The starting design is a minibinder of 74 residues that lies edge to edge with a strand of its target, a YbaY family lipoprotein from Chromobacteriaceae. All structures and binding effects described here are inferred by computation, not observed.

Target sequence: MMHDLARRLLIAGATVWLAACASTGHYQPATVSGQVISPVALPAATTAVQIRLLDVSRDGAPARLLAEQTLERPARFPAPFSLIYDRQAVKSDGHYQLEVEIFVDGQLRLQSPHAAPVDLSAAHPVAAIEVKMLGVK

Starting binder: MDELDNVPQSQKIRLEDGSYLHIYRWAMPVPGTDYTIEGEVQILFERDTVSMAEVRRELRRNMREALAAFLAAQ

Here is the predicted structure of the unmutated complex.
């Protein structure tokens, strides 16, 4: 871990990391990759992007959050994301959607206008999600 | 920048048993150098509803305990 593409060193006394409460071997990580596209320039210093994977398999029941990634102060848009979920929590006959929200100065300012269905059975699920200004007026 | 690992981020992952694994990954520059300190913390919660204040409190507690345990093992 001492050398990588950026010639940057991980200097935190490597032994100061918190012990993981759960081994990564207790779940099967899988990813949904993609980009979040904003129609407007956003102030990087105060912008946060939230990508959520929802289980909407049960009609009449609230959507269940399977995974959420938050990107604080993304360097640019399109903002790349790699959402991690547990494959063991996914049912073969389930229905899943992605939602994206963008917060500026702690306030929700943009969101995806439609939940985006995602096929988690694909070998490499990929999404490009465009958000829109909240059109409350 | 196209490098996802250079963006402060967190993940919340629902596990099969209904618990949630929180992964915080962050990076910050080291003053006076061209180096960056990077860190990752994983915390397991039993519920999906956890305030950010509670997350930060648990993070600080776990970091303090882990450091103490490491120092004691020297």
């Amino acid at each position: 871990m001492m050398h990588d593409l950026a010639r940057r060193l991980l200097i935190a006394g490597a032994t100061v990391w918190l012990a993981a409460c759960a081994s990564t071997g207790h779940y099967q990580p899988a990813t949904v990759s993609g980009q979040v596209i904003s129609p407007v320039a956003l102030p990087a210093a105060t912008t946060a992007v939230q990508i959520r994977l929802l289980d909407v398999s049960r009609d009449g029941a609230p959507a269940r959050l399977l995974a959420e990634q938050t990107l604080e102060r993304p360097a640019r848009f399109p903002a790349p994301f790699s959402l991690i979920y547990d494959r063991q929590a996914v049912k073969s006959d389930g229905h899943y959607q992605l939602e994206v929200e963008i917060f500026v100065d702690g306030q929700l300012r943009l969101q995806s206008p439609h939940a985006a269905p995602v096929d988690l059975s694909a070998a490499h699920p990929v999404a490009a999600i465009e958000v829109k200004m909240l059109g409350v007026k | 920048m196209d490098e996802l690992d250079n963006v402060p981020q967190s993940q919340k992952i629902r596990l099969e048993d209904g618990s949630y694994l929180h992964i915080y990954r962050w990076a910050m520059p080291v003053p006076g150098t061209d180096y960056t300190i990077e860190g990752e913390v994983q915390i397991l919660f039993e519920r999906d509803t956890v305030s950010m204040a509670e997350v930060r409190r648990e993070l600080r507690r776990n970091m303090r305990e882990a450091l103490a345990a490491f120092l004691a093992a020297q």

In the binder's first strand, P8, S10, K12 and R14 pair through backbone hydrogen bonds with target E72, T70, E68 and L66. Side chains fill in around this seam: binder Q11 rests against target Q69 and I84, while binder I13, L15 and L21 gather around target Y27.

Against the target, the L21I variant is predicted to perform far better than the starting design. This second-strand position still meets target Y27, but the pose shifts, giving binder D5 a backbone hydrogen bond to target R73 and bringing binder L44 against target A20. Isoleucine branches closer to the backbone and favors strands, which may seat the sheet better. L21I becomes the running best.

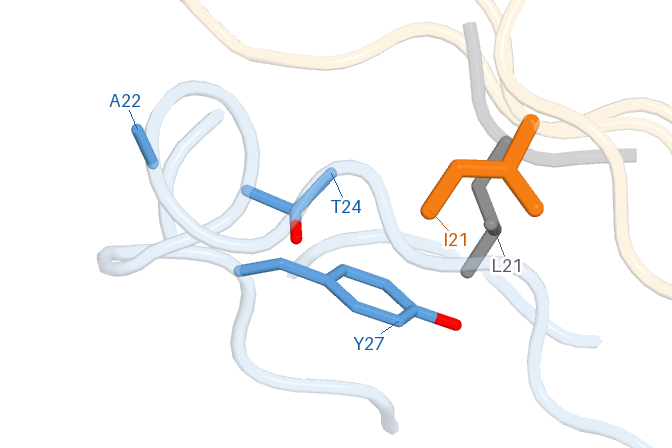
L21I near target A22, T24 and Y27, with the old side chain in gray, the new one in orange and target residues in blue. Dashes in these pictures mark polar contacts in a single prediction; a bond that most other predictions lack is treated as absent in the text.

Consider Q9L+D34S+L44Y. It is predicted to hurt binding badly. Leucine cannot make the side-chain hydrogen bond that joined binder Q9 to target Q69, and the nearby backbone bonds to target E72 and R73 disappear. Binder Y44 hydrogen-bonds to target S23, while binder S34 makes no lasting contact. Fraying of the seam is a plausible cause, though no mutation is isolated.

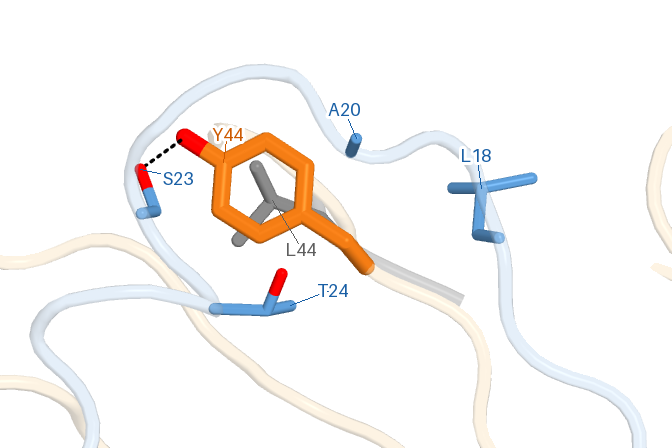
L44Y with target L18, A20, S23 and T24.

Modelling L15I+E40Q+E58R suggests much poorer binding. Binder I15 keeps the leucine's contacts with target Y27 and D86, while binder Q40 is peripheral and R58 stays off the interface. The losses lie elsewhere, including the bond from binder D5 to target R73 and the contact of binder I13 with target D86.

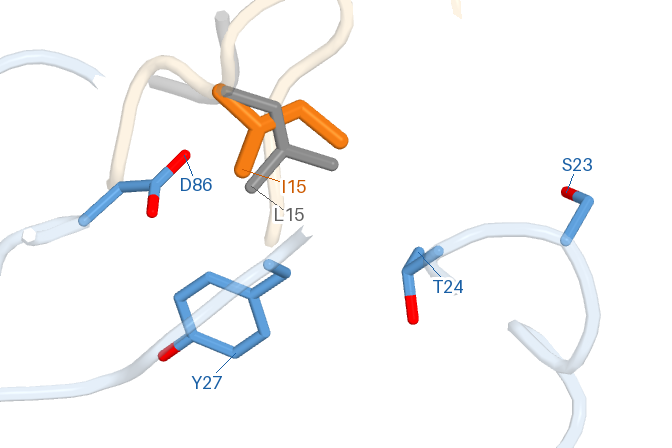
L15I with target S23, T24, Y27 and D86.

The Y35D variant is expected to perform on par with the running best and is not kept. The binder's loop tyrosine only grazes target R7 and L9, so little seems to be lost when an aspartate with no stable contact replaces it.

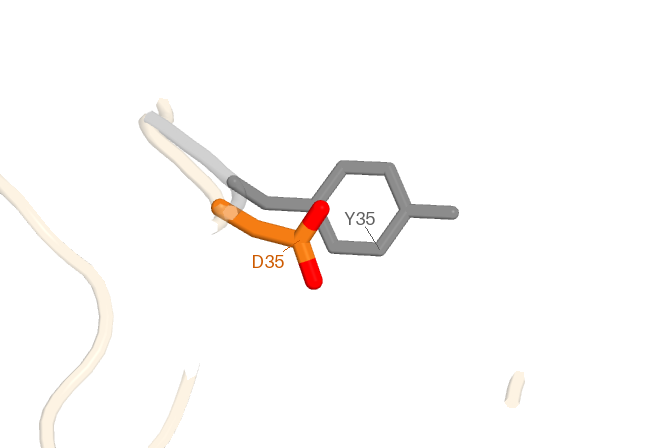
Y35D, with the old binder laid onto the new pose and no target residue near enough to draw.

Take Q11F. It greatly weakens predicted binding. The ring lies against target Q69 and I84, as the glutamine did, but cannot reproduce the amide's hydrogen bonds to the backbone of target S82 and I84. The pose also shifts, and binder L44 leaves target A20. In this background, nonpolar contact apparently does not repay those losses.

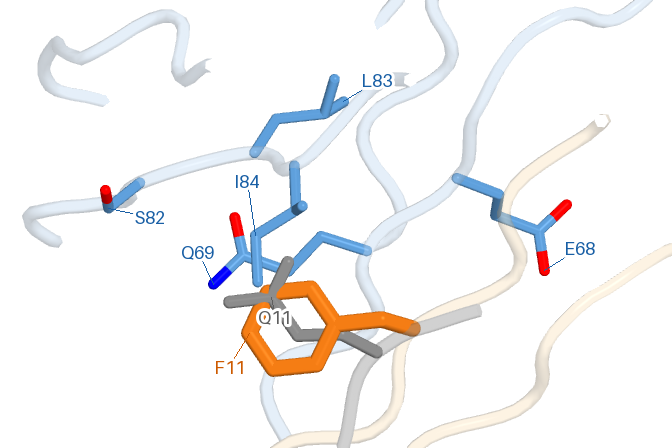
Q11F with target Q69, S82 and I84.

Computation on E58F+E65D+A66R suggests poorer binding. All three helix positions nevertheless gain contacts: F58 lies among target A48, Q50, T70 and F103, D65 forms a salt bridge with target R52, and R66 hydrogen-bonds to the backbone of target L65. These come with a changed pose, which may be less favorable overall.

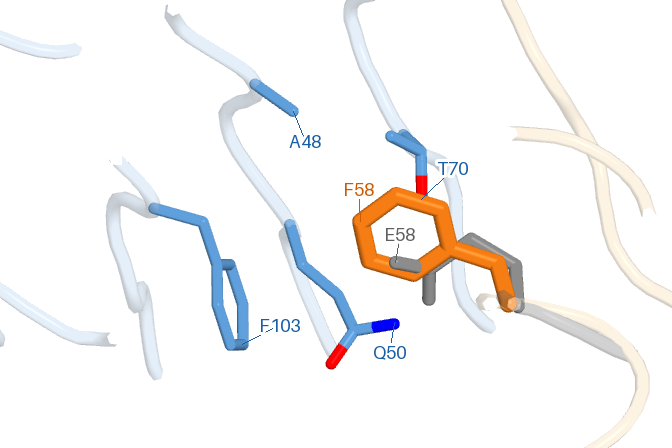
E58F with target A48, Q50, T70 and F103, the old binder laid onto the new pose.

Against the target, R14V+Y20W+E58D is predicted to perform far worse than the running best. Valine removes a positive charge beside target R64 and keeps the backbone pairing with target L66, but gives up the arginine's packing against R64. Binder W20 and D58 find no partner, and binder D5 loses target R73. Any relief of repulsion seems to be outweighed.

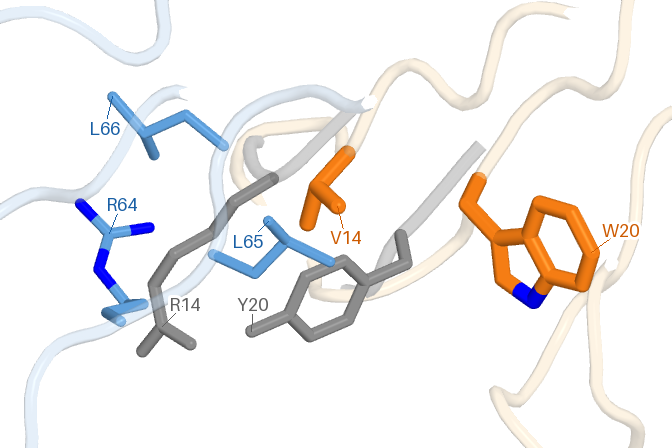
R14V and Y20W with target R64, L65 and L66.

Turn to E38Y. It is expected to hurt binding severely. The third-strand glutamate rests against target I11, whereas tyrosine makes no lasting contact. The binder resettles, gaining contacts near its N-terminus, including a salt bridge to target R76, but losing those with target R73 and A20. The exchange appears to be a poor one.

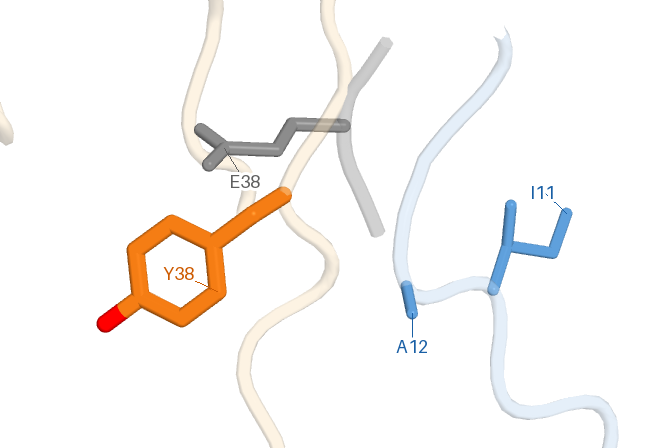
E38Y with target I11 and A12.

Modelling P8K+Q11F+E40Q suggests better binding. Binder K8 keeps the backbone pairing with target E72 despite the like charge of target R73 nearby, and binder V7 gains a backbone hydrogen bond to that arginine. Binder F11 again forfeits the amide's hydrogen bonds, and Q40 only brushes target A12 to A14. Replacing proline may let the strand end settle, but no variant tests P8K alone. Q11F, costly by itself, is evidently tolerated in this company. All three mutations join L21I in the running best.

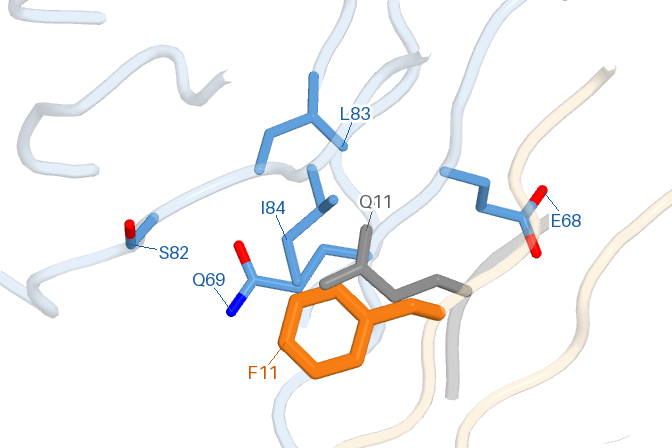
Q11F among target E68, Q69, S82, L83 and I84.

The Y20V+E38M+G39L variant is predicted to perform worse than the running best. Faint contacts with target L65, L9 and L10 vanish, and none of the new nonpolar side chains engages the target. Binder K8 gains hydrogen bonds to the target backbone, but binder D5 loses its bond to target R73, which may contribute.

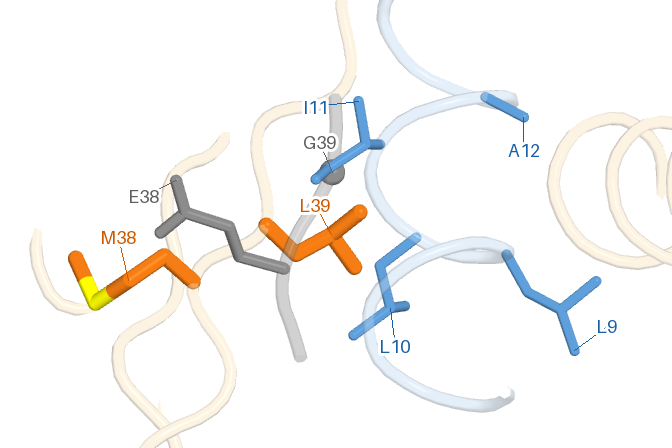
E38M and G39L with target L9, L10, I11 and A12.

Consider Q9E. It leaves predicted binding about the same and is not kept. Glutamate, close to glutamine in shape, preserves the hydrogen bond to target Q69 and the contact with target L71. A new salt bridge between binder K12 and target E68 brings no evident advantage.

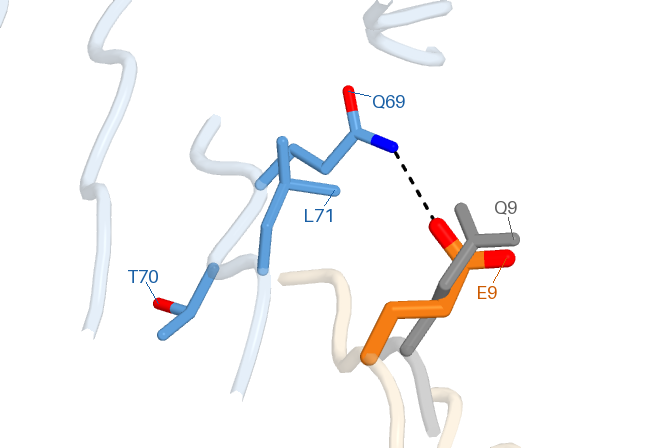
Q9E with target Q69, T70 and L71.

Computation on I21F+I37V+F45D suggests essentially unchanged binding. Binder F21 retains target Y27 but loses target W17, which the isoleucine reaches in the running best. Binder positions 37 and 45 remain outside the interface. Renewed contacts from binder E16 to target D86 and Q88 may offset the loss, and the running best stands.

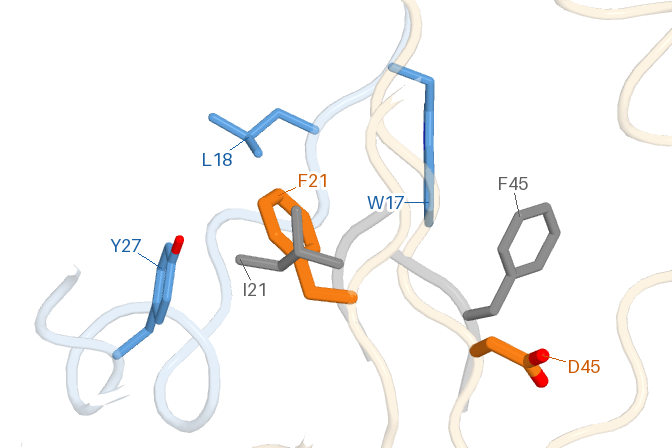
I21F and F45D with target W17, L18 and Y27.

Against the target, D5Y+E16D+I37L is expected to perform far worse than the running best. Binder Y5 loses the backbone hydrogen bond to target R73, while binder D16 stays marginal and L37 makes no stable contact. Position 5 is the likeliest cause, though not an isolated one: a side chain can influence where its backbone sits.

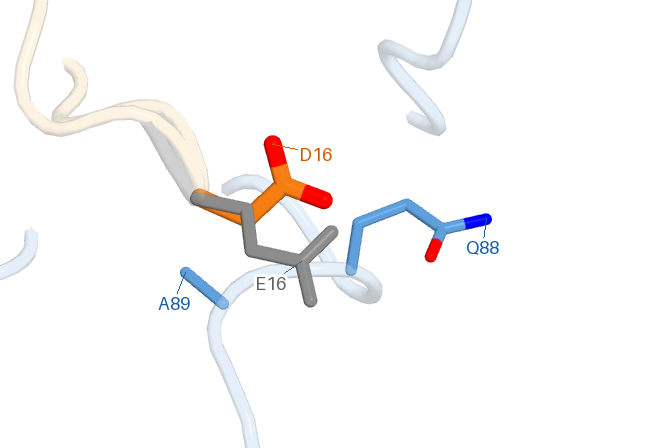
E16D with target Q88 and A89.

Take Y35D again, now on the newer background. It makes little difference to predicted binding and is set aside. Neither residue holds a contact with the target, consistent with a loop position that contributes little.

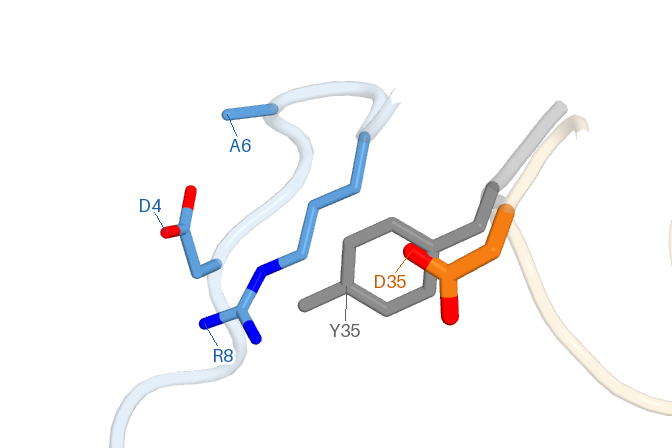
Y35D with target D4, A6 and R8.

Modelling E58Q suggests about the same binding. The helix glutamate merely skims target V16, and glutamine makes no lasting contact, so this charge seems unimportant to recognition. The running best keeps E58.

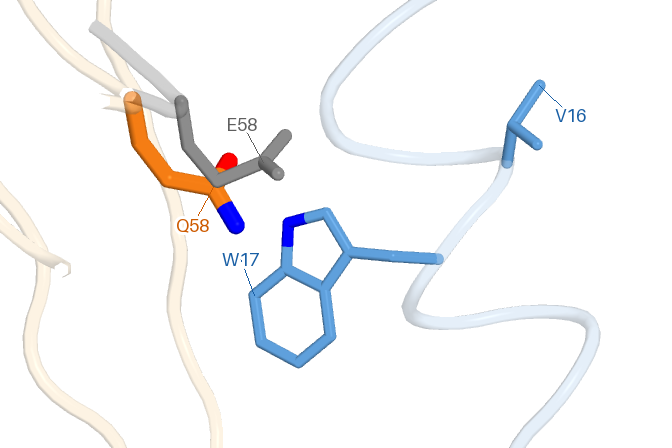
E58Q with target V16 and W17.

The E16D+Q42M+E58T variant is predicted to match the running best and is not carried forward. Binder M42 lies against target W17 as the glutamine did, suggesting that either flexible side chain can cover the indole. Binder D16 settles against target Q88, and binder T58 has no stable partner.

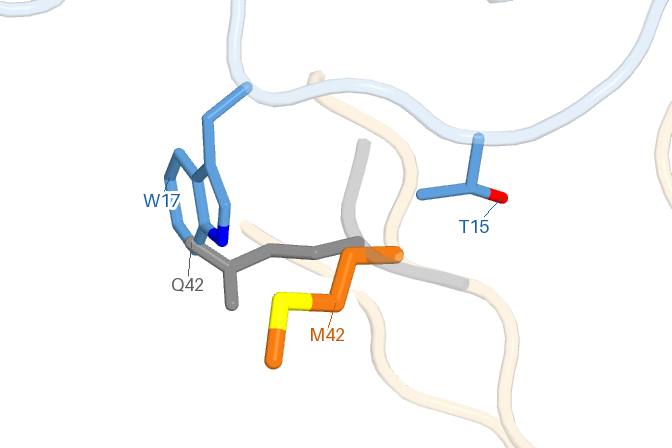
Q42M with target T15 and W17.

Turn to E16M+E38D+A66R. It has little effect on computed binding, and the running best stays. Binder M16 makes fuller contact with target Q88, while binder D38 and R66 sit clear of the target. Extra packing at this end of the interface seems to add little.

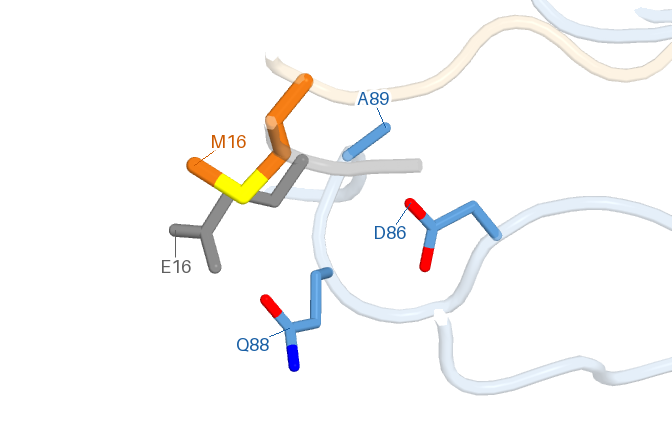
E16M with target D86, Q88 and A89.

Computation on F11Q+Y35Q+T36I suggests much poorer binding. Binder Q11 recovers its hydrogen bonds to the backbone of target S82 and I84, binder I36 loses a faint contact with target R7, and binder Q35 remains unengaged. The pose shifts, but the contacts do not explain so large a decline, and the reversal at position 11 cannot be blamed alone.

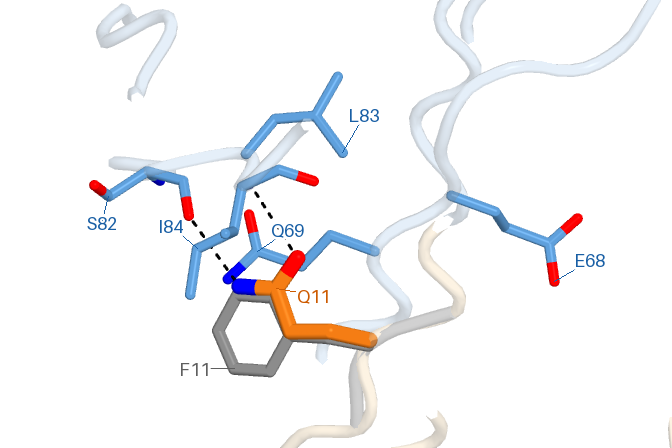
F11Q with target Q69, S82 and I84.

The best design overall carries P8K+Q11F+L21I+E40Q. It is predicted to bind far better than the start, with a confidently modelled interface.

Final binder: MDELDNVKQSFKIRLEDGSYIHIYRWAMPVPGTDYTIEGQVQILFERDTVSMAEVRRELRRNMREALAAFLAAQ

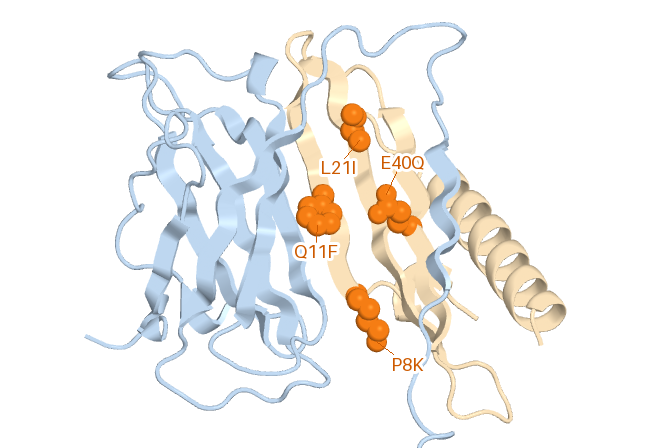
The final complex, with the target in pale blue, the binder in pale orange and side chains that differ from the start as orange spheres.

The predictions favor a binder whose positions 8, 10, 12 and 14 pair with the target strand from E72 to L66, extended by backbone hydrogen bonds from binder D5 and V7 to target R73. Every variant that loses the D5 bond fares worse. Along the seam, binder position 9 suits glutamine or glutamate, either able to bond with target Q69. Lysine at 8 and phenylalanine at 11 are supported only as a set with glutamine at 40.

Beside the seam, the models favor hydrophobic side chains at binder positions 13, 15 and 21 around target Y27, with isoleucine much preferred to leucine at 21. Binder I21, L44 and a glutamine or methionine at 42 cover target W17, while binder I43 and E54 meet target L18. The changes to avoid are Q11F by itself, tyrosine at binder position 38 and, less certainly because they come in combinations, nonpolar or aromatic replacements for binder D5, Q9 and R14. New contacts from the binder's helix or its position 16 bring no predicted gain in these variants, so keeping the paired strand and its hydrophobic support in place comes first.